Shaping a minibinder against aminoglycoside 2'-N-acetyltransferase

The starting design is a 66-residue minibinder whose three helices and C-terminal tail rest against aminoglycoside 2'-N-acetyltransferase from Mycolicibacterium smegmatis. All structures and binding changes here are computed, and none is confirmed by experiment.

Target: MLTQHVSEARTRGAIHTARLIHTSDLDQETRDGARRMVIEAFRDPSGDSDFTDDFTDDDWDHALGGMHALISHHGALIAHGAVVQRRLMYRGPDGRGHALRCGYVEAVAVREDRRGDGLGTAVLDALEQVIRGAYQIGALSASDIARPMYIARGWLSWEGPTSVLTPTEGIVRTPEDDRSLFVLPVDLPDGLELDTAREITCDWRSGDPW

Starting binder: MFNFSNFDEENFIIEIVREFLEGDTTDKGEIEEYIEALDKVIKGDATEEEKELVIELFDYYPALAK

Folding the sequences together gives this model.
């Protein structure tokens, strides 16, 4: 049952809409500010957080080249997320291979002092809009703590093996990424139904493959 | 079938979220309502209202996808 406080939080939450901007349209000040804010959101100031790792240069690079969802307040960035194109390779039980056009979600963060204002929701709503409009499937690698949130948003947990297509060794297993992947099928090829227990493979990049 | 890695993971996530909420100024009644909704989402039993509560809960978390 909802309490008065929970109802008030839902109704008091400011309505925020993220602005969608391609990386090529970001000026350097905005890009640098977004990077700093995301790095700070992932930093663990008291030592080790159970589900938070430091945000690396490769992690930031992964967020470039596509669409950014930004929320600003009084000229300062308070939330960020990005979706970039990848290819996910999937082979169904009929043996047919697919290279799905994927909107891959990266660098979703809210400034620490603005937690609870509906900003993460607004960023993800905007990124899902891009996914539904431009891609066959959305995907992301979620931290363990955030898994229930993506389930609540209707993303599907990938249960099968994860892999990456390498430049030199063919397809290689990524066991560290098993059970971290979520997908959002939005416009799959006719007749394709994903079996989330099967292997799924991403294209290559520097740093963490997923 | 022994599927307790998922169950242990669920309990661990619930404990972490509870500790996070207790560290915030959220009152105990609200914490238990969020935790109950979280449990229902994890189990696949959540109502749309409970799903909305979980989405709202994670607005308090600053880092959502790396």
């Amino acid at each position: 049952m909802l309490t008065q406080h929970v109802s008030e939080a839902r109704t008091r939450g400011a309505i925020h809409t993220a602005r969608l901007i391609h990386t090529s349209d970001l000026d350097q000040e905005t890009r640098d500010g977004a990077r700093r804010m995301v790095i700070e959101a992932f930093r663990d100031p008291s030592g080790d957080s159970d589900f938070t790792d430091d945000f690396t240069d490769d992690d930031w690079d992964h967020a470039l080249g596509g669409m950014h969802a930004l929320i600003s307040h009084h000229g300062a960035l308070i939330a960020h997320g990005a979706v970039v194109q990848r290819r996910l390779m999937y082979r169904g039980p009929d043996g047919r291979g697919h290279a799905l056009r994927c909107g891959y979600v990266e660098a979703v963060a809210v400034r620490e002092d603005r937690r609870g204002d509906g900003l993460g929701t607004a960023v993800l709503d905007a990124l899902e809009q891009v996914i539904r409009g431009a891609y066959q499937i959305g995907a992301l690698s979620a931290s363990d703590i955030a898994r229930p949130m993506y389930i609540a948003r209707g993303w599907l947990s990938w249960e099968g093996p994860t892999s990456v297509l390498t430049p030199t060794e063919g397809i290689v297993r990524t066991p560290e990424d098993d059970r971290s992947l979520f997908v959002l099928p939005v416009d799959l090829p006719d007749g394709l139904e994903l079996d989330t227990a099967r292997e799924i493979t991403c294209d290559w990049r520097s740093g963490d493959p997923w | 079938m022994f599927n307790f890695s998922n169950f242990d993971e669920e309990n661990f996530i619930i404990e972490i979220v509870r500790e996070f909420l207790e560290g915030d100024t959220t009152d105990k009644g609200e914490i238990e309502e969020y935790i109950e909704a979280l449990d229902k989402v994890i189990k696949g039993d959540a109502t749309e209202e409970e799903k909305e509560l979980v989405i709202e809960l994670f607005d308090y978390y600053p880092a959502l996808a790396k």

The binder's helices gather around a target helix carrying Ile145, Pro148, Met149 and Ala152. Binder Asp59 hydrogen-bonds to target Thr121, and the tail pairs its backbone with target Ala107, Val108 and Val110. Each round edits the template, meaning the best design so far.

Round 1 makes E30N and A63L, and the predicted verdict is detrimental. In the tail, leucine keeps alanine's contact with target Phe42 and adds Phe51 and Thr52, but bonds to target Arg115 disappear elsewhere, perhaps outweighing the extra packing. Binder position 30 has no lasting contact. The template stands.

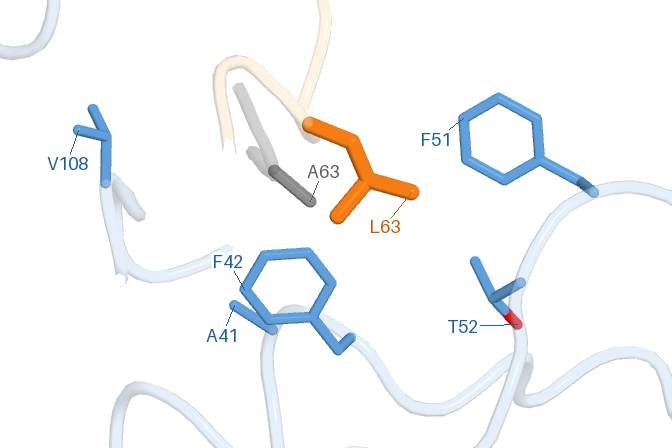
A63L near target Phe42, Phe51 and Thr52, with the old side chain gray, the new one orange and target residues blue. Dashes in these pictures mark polar contacts in a single prediction; some don't hold up in repeat predictions, and the text doesn't count them.

In round 2, the Y60L and A65M variant's predicted grip is about as tight as before. Binder residue 60 keeps its backbone bond to target Arg115. As the pose shifts, the methionine trades backbone pairing with target Ala107 and Val108 for packing against Gly120 and Met149. Neither edit is kept.

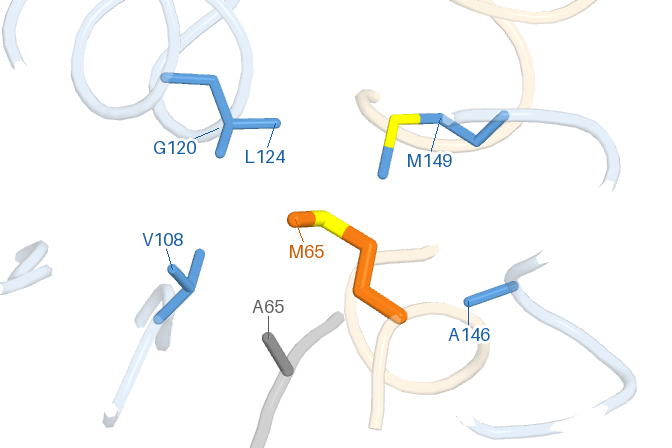
A65M near target Val108, Gly120 and Met149, with the old binder overlaid on the new pose.

Round 3 alters the binder by F2K and F58Y, and its modelled grip tightens. The ring on helix 3 still lies against target Ile145 and Met149, but tyrosine adds a hydrogen bond to the Ile145 backbone. This is the likelier cause, since binder position 2 makes no steady contact, though the edits are not separated. Both enter the template.

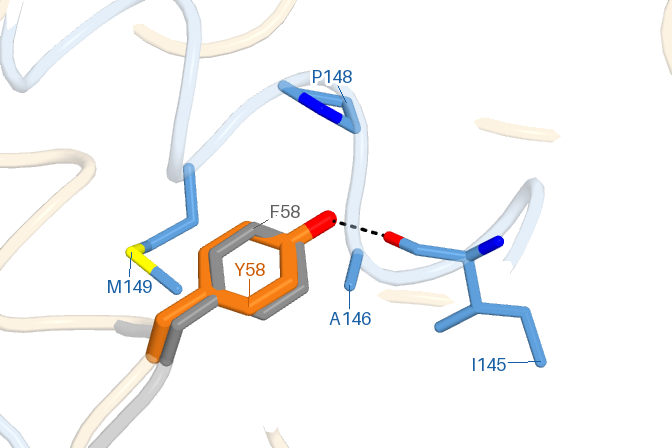
F58Y among target Ile145, Ala146, Pro148 and Met149.

Round 4 brings T25A and I42Y, and the expected consequence for complex formation is a large loss. Tyrosine on helix 2 meets target Pro148 as isoleucine did, but may be too bulky there. Binder position 25 lies off the interface, although it could affect its loop's shape. Both edits are dropped.

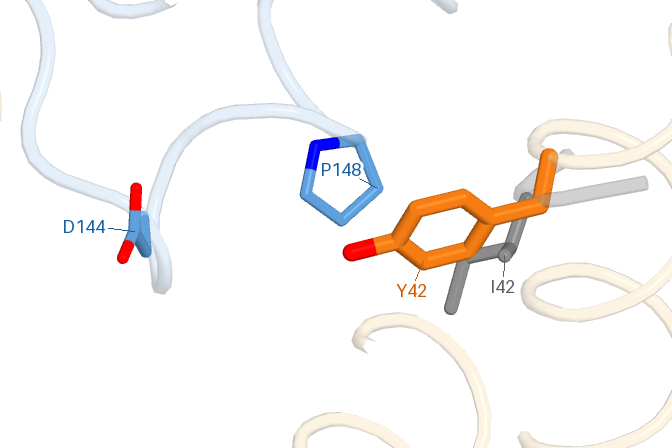
I42Y beside target Asp144 and Pro148.

With M1S and K66R in round 5, predicted target engagement improves slightly. Like lysine, the terminal arginine lies against target Phe42 and Phe55 and forms a salt bridge with the target's Asp59, but its hydrogen bond moves from the backbone of target Asp54 to Asp53. Binder position 1 has no stable partner. Both edits carry forward.

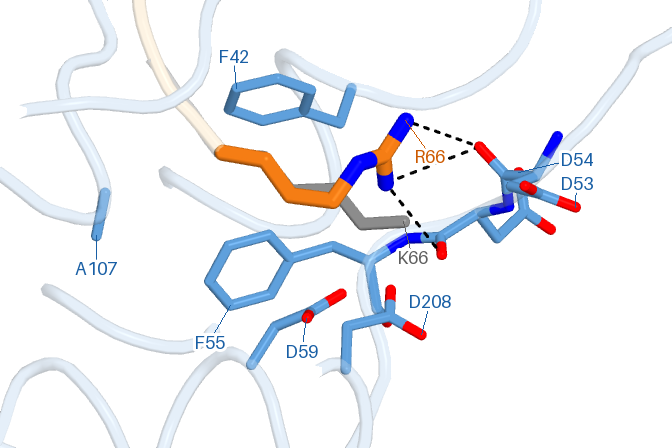
K66R near target Phe42, Asp53, Asp54, Phe55 and Asp59.

Round 6 makes F4L and D24N, and the computed verdict is inconsequential. Binder position 4 loses a glancing contact with target Arg179, and neutral asparagine gives up the salt bridge to target Arg115. In the shifted pose, binder Lys2 pairs with target Asp144, possibly compensating. The template is unchanged.

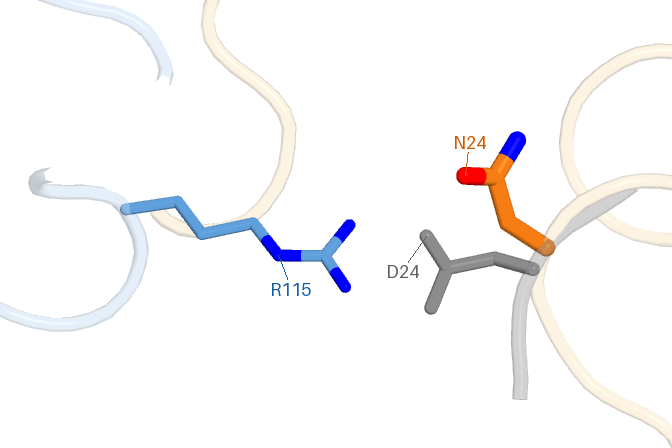
D24N beside target Arg115, with the old binder overlaid on the new pose.

In round 7, the F7E and F12W variant's modelled grip is roughly that of the template. On helix 1, tryptophan extends phenylalanine's contact with target Ile145 to Asp144, while binder position 7 stays clear of the target. The larger ring brings no evident benefit, and neither edit is retained.

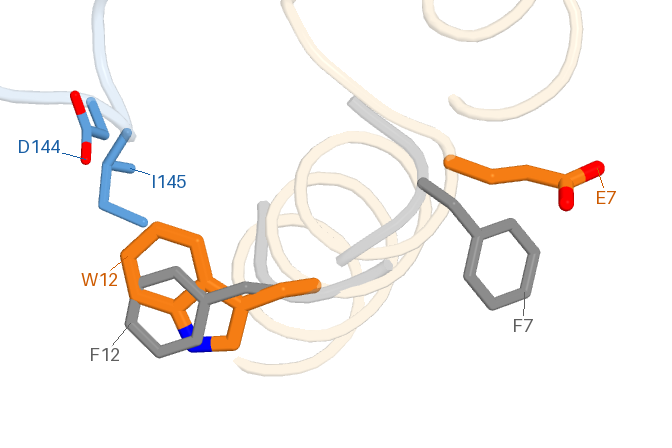
F12W and F7E with target Asp144 and Ile145.

Round 8 alters the binder by D24N and I42A, and its predicted grip loosens. The salt bridge to target Arg115 goes again, alanine falls short of target Pro148, and the pose shifts. Because D24N was tolerated in round 6, the lost hydrophobic contact is the stronger suspect. The template stays.

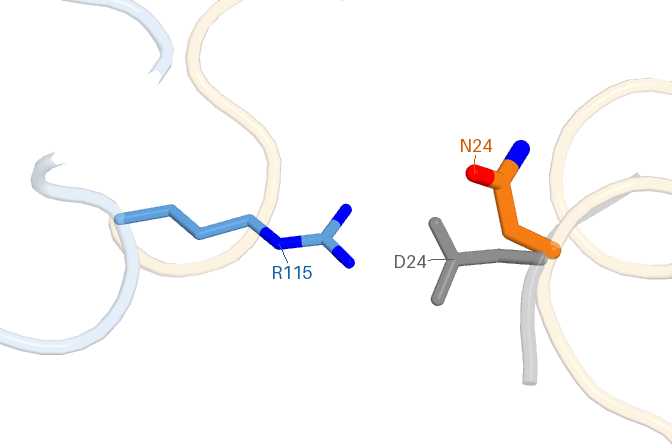
D24N and target Arg115, with the old binder superimposed on the new pose.

Round 9 brings S1M and I13D, with little expected difference to complex formation. Aspartate on helix 1 abandons isoleucine's packing against target Asp144 and Pro148, and binder position 1 remains free. New contacts from binder Lys2 to target Asp50 and Phe51 may offset the loss. Neither edit is adopted.

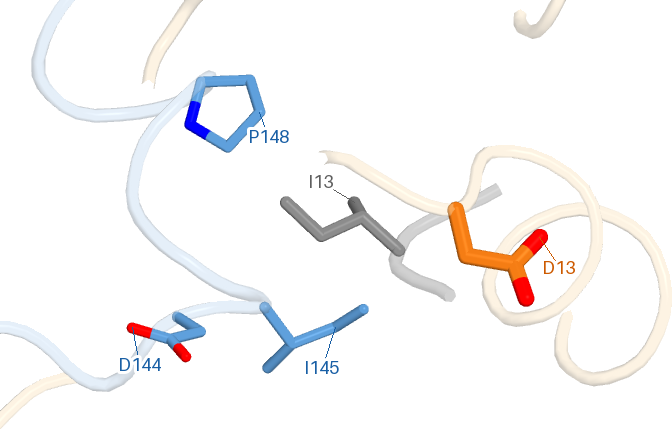
I13D near target Asp144, Ile145 and Pro148.

With I42L and Y60D in round 10, computed target engagement is comparable to the template's. Leucine, the same size as isoleucine, preserves contact with target Pro148. In a shifted pose, aspartate exchanges tyrosine's packing against target Gly116 for a salt bridge to target Arg12. The template holds.

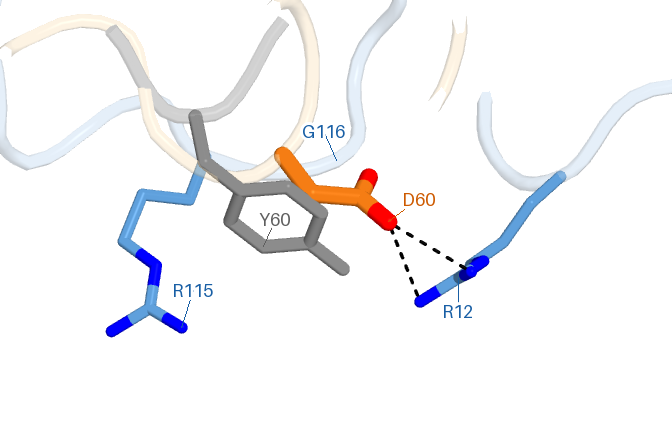
Y60D with target Arg12, Arg115 and Gly116.

Round 11 makes I55S and D59H, and the predicted verdict is severely detrimental. In the template, binder Ile55 rests on target Ala152 and Arg153, while binder Asp59 hydrogen-bonds to target Gly116 and Thr121. The variant cannot be placed reliably, so its contacts are unknown and either helix 3 edit could be responsible. Both are discarded.

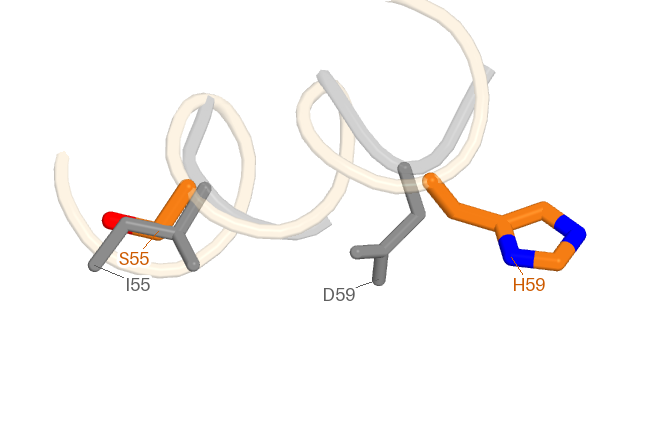
D59H and I55S, with the old binder overlaid on the new pose and no target residue near enough to draw.

In round 12, the K51V and A65V variant's predicted grip is slightly looser. Binder position 51 still touches target Ala152. The tail valine retains its backbone pairing and adds target Val105 and Glu106, while binder Leu64 leaves target Met149. These contacts do not clearly explain the decline, and the template remains.

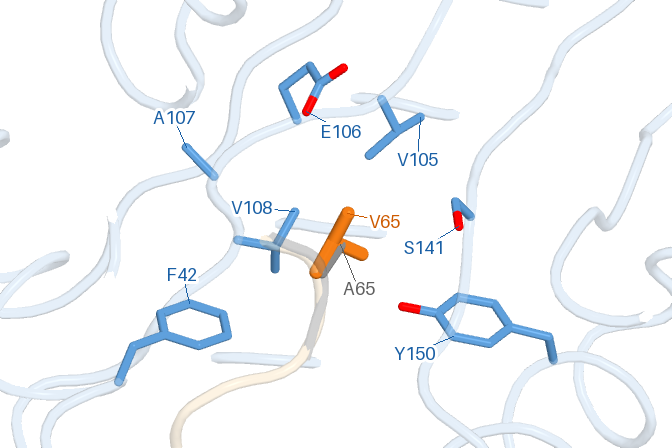
A65V near target Val105, Glu106, Ala107 and Val108.

Round 13 alters the binder by K2E and I55W, and its computed grip loosens. Tryptophan keeps isoleucine's partners, reaches target Ala9 and bonds to the backbone of target Ala152. Glutamate brushes target Asp144 and Glu176, where lysine had no steady partner. Either ring bulk or charge repulsion might be the cost, and neither edit survives.

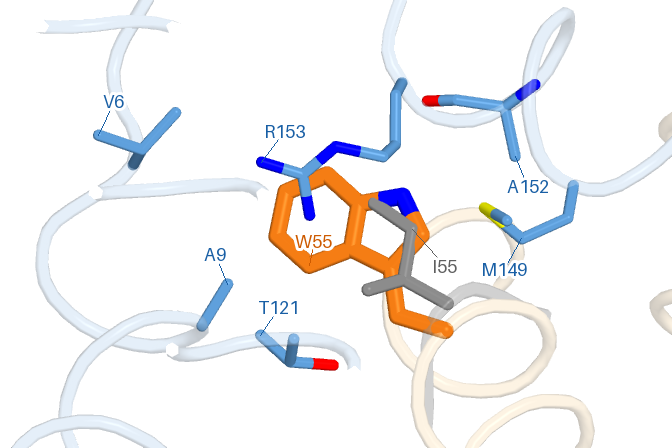
I55W near target Ala9, Ala152 and Arg153.

Round 14 brings A63G and R66K, and the expected consequence is a slight loss of binding. Glycine only grazes target Phe42, which alanine packed against, and lysine here lacks arginine's salt bridge to target Asp59. Either could weaken the tail's hold, and both are set aside.

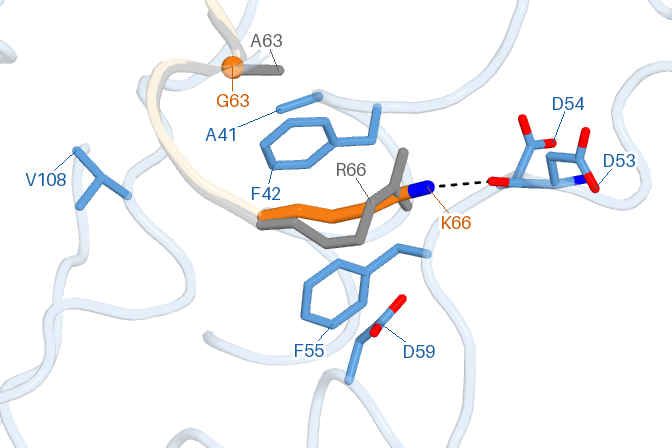
R66K and A63G with target Phe42, Asp53, Phe55 and Asp59.

With S1K and Y58F in round 15, predicted target engagement is reduced. Unlike serine, the lysine finds partners, including target Ser141 and Asp177. Phenylalanine keeps the ring packing but loses the hydrogen bond to target Ile145. Together with round 3, this suggests that the hydroxyl matters. The template is retained.

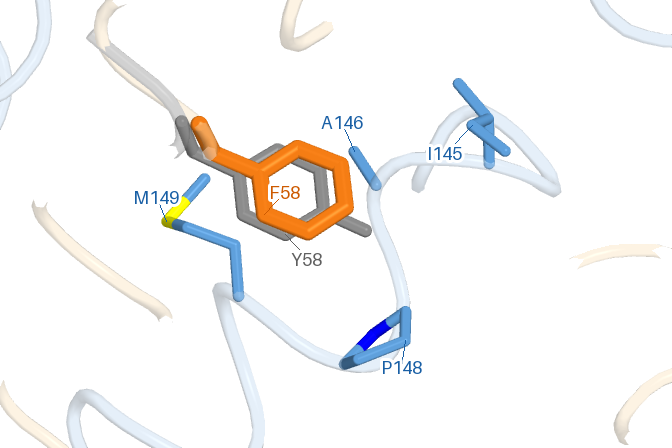
Y58F among target Ile145, Ala146, Pro148 and Met149.

Round 16 makes I16T and D24N, and the modelled verdict is slightly beneficial. Threonine on helix 1 keeps contact with target Ile145, while asparagine releases target Arg115. The pose shifts, letting binder Asp59 bond to the backbone of target Gly120 and binder Leu64 reach target Ile145. The gain may come from this resettling, and both edits join the template.

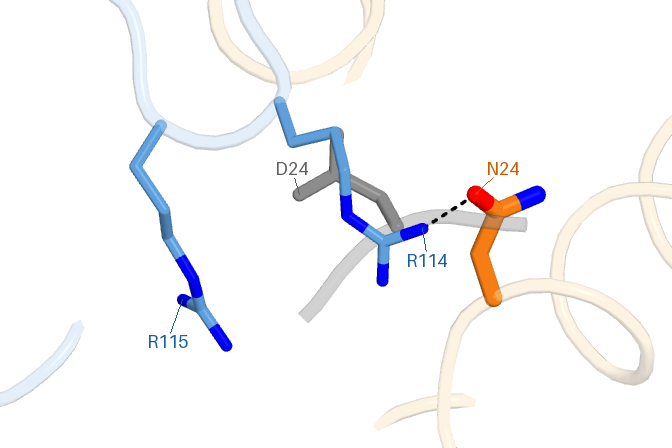
D24N with target Arg114 and Arg115.

In round 17, the F4L and I42V variant's predicted grip is essentially unchanged. Binder position 4 stays off the target, and valine, though smaller than isoleucine, still reaches target Pro148. Neither edit is taken up.

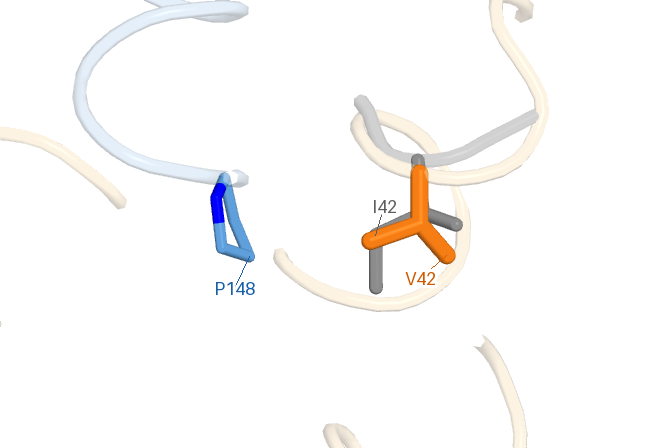
I42V beside target Pro148.

The best design is therefore that of round 16, carrying M1S, F2K, I16T, D24N, F58Y and K66R. It is predicted to bind far better than the start, with a confidently modelled interface.

Final binder: SKNFSNFDEENFIIETVREFLEGNTTDKGEIEEYIEALDKVIKGDATEEEKELVIELYDYYPALAR

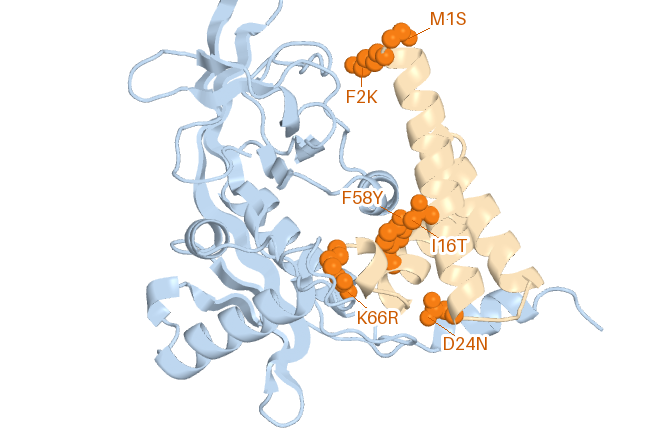
The final complex, with the target pale blue, the binder pale orange and side chains that differ from the start as orange spheres.

The predictions favor a binder that covers the target helix from Ile145 to Arg153 with moderately sized hydrophobic groups and hydrogen-bonds to exposed backbone nearby. Because the edits came in pairs, each position's preference is an inference. On binder helix 3, Tyr58 supplies both a ring and a hydroxyl, Ile55 provides compact packing, and Asp59 bonds to target Gly120 and Thr121. Binder position 42 suits isoleucine, leucine or valine against target Pro148.

In the binder's tail, the predictions lean toward alanine at 63 and arginine at 66, which in the final pose lies on target Phe42 and pairs with target Glu112. The salt bridge from binder position 24 appears dispensable. The changes to avoid are large aromatics at binder positions 42 and 55, alanine at 42, removal of the hydroxyl at 58, and joint replacement of Ile55 and Asp59 with serine and histidine.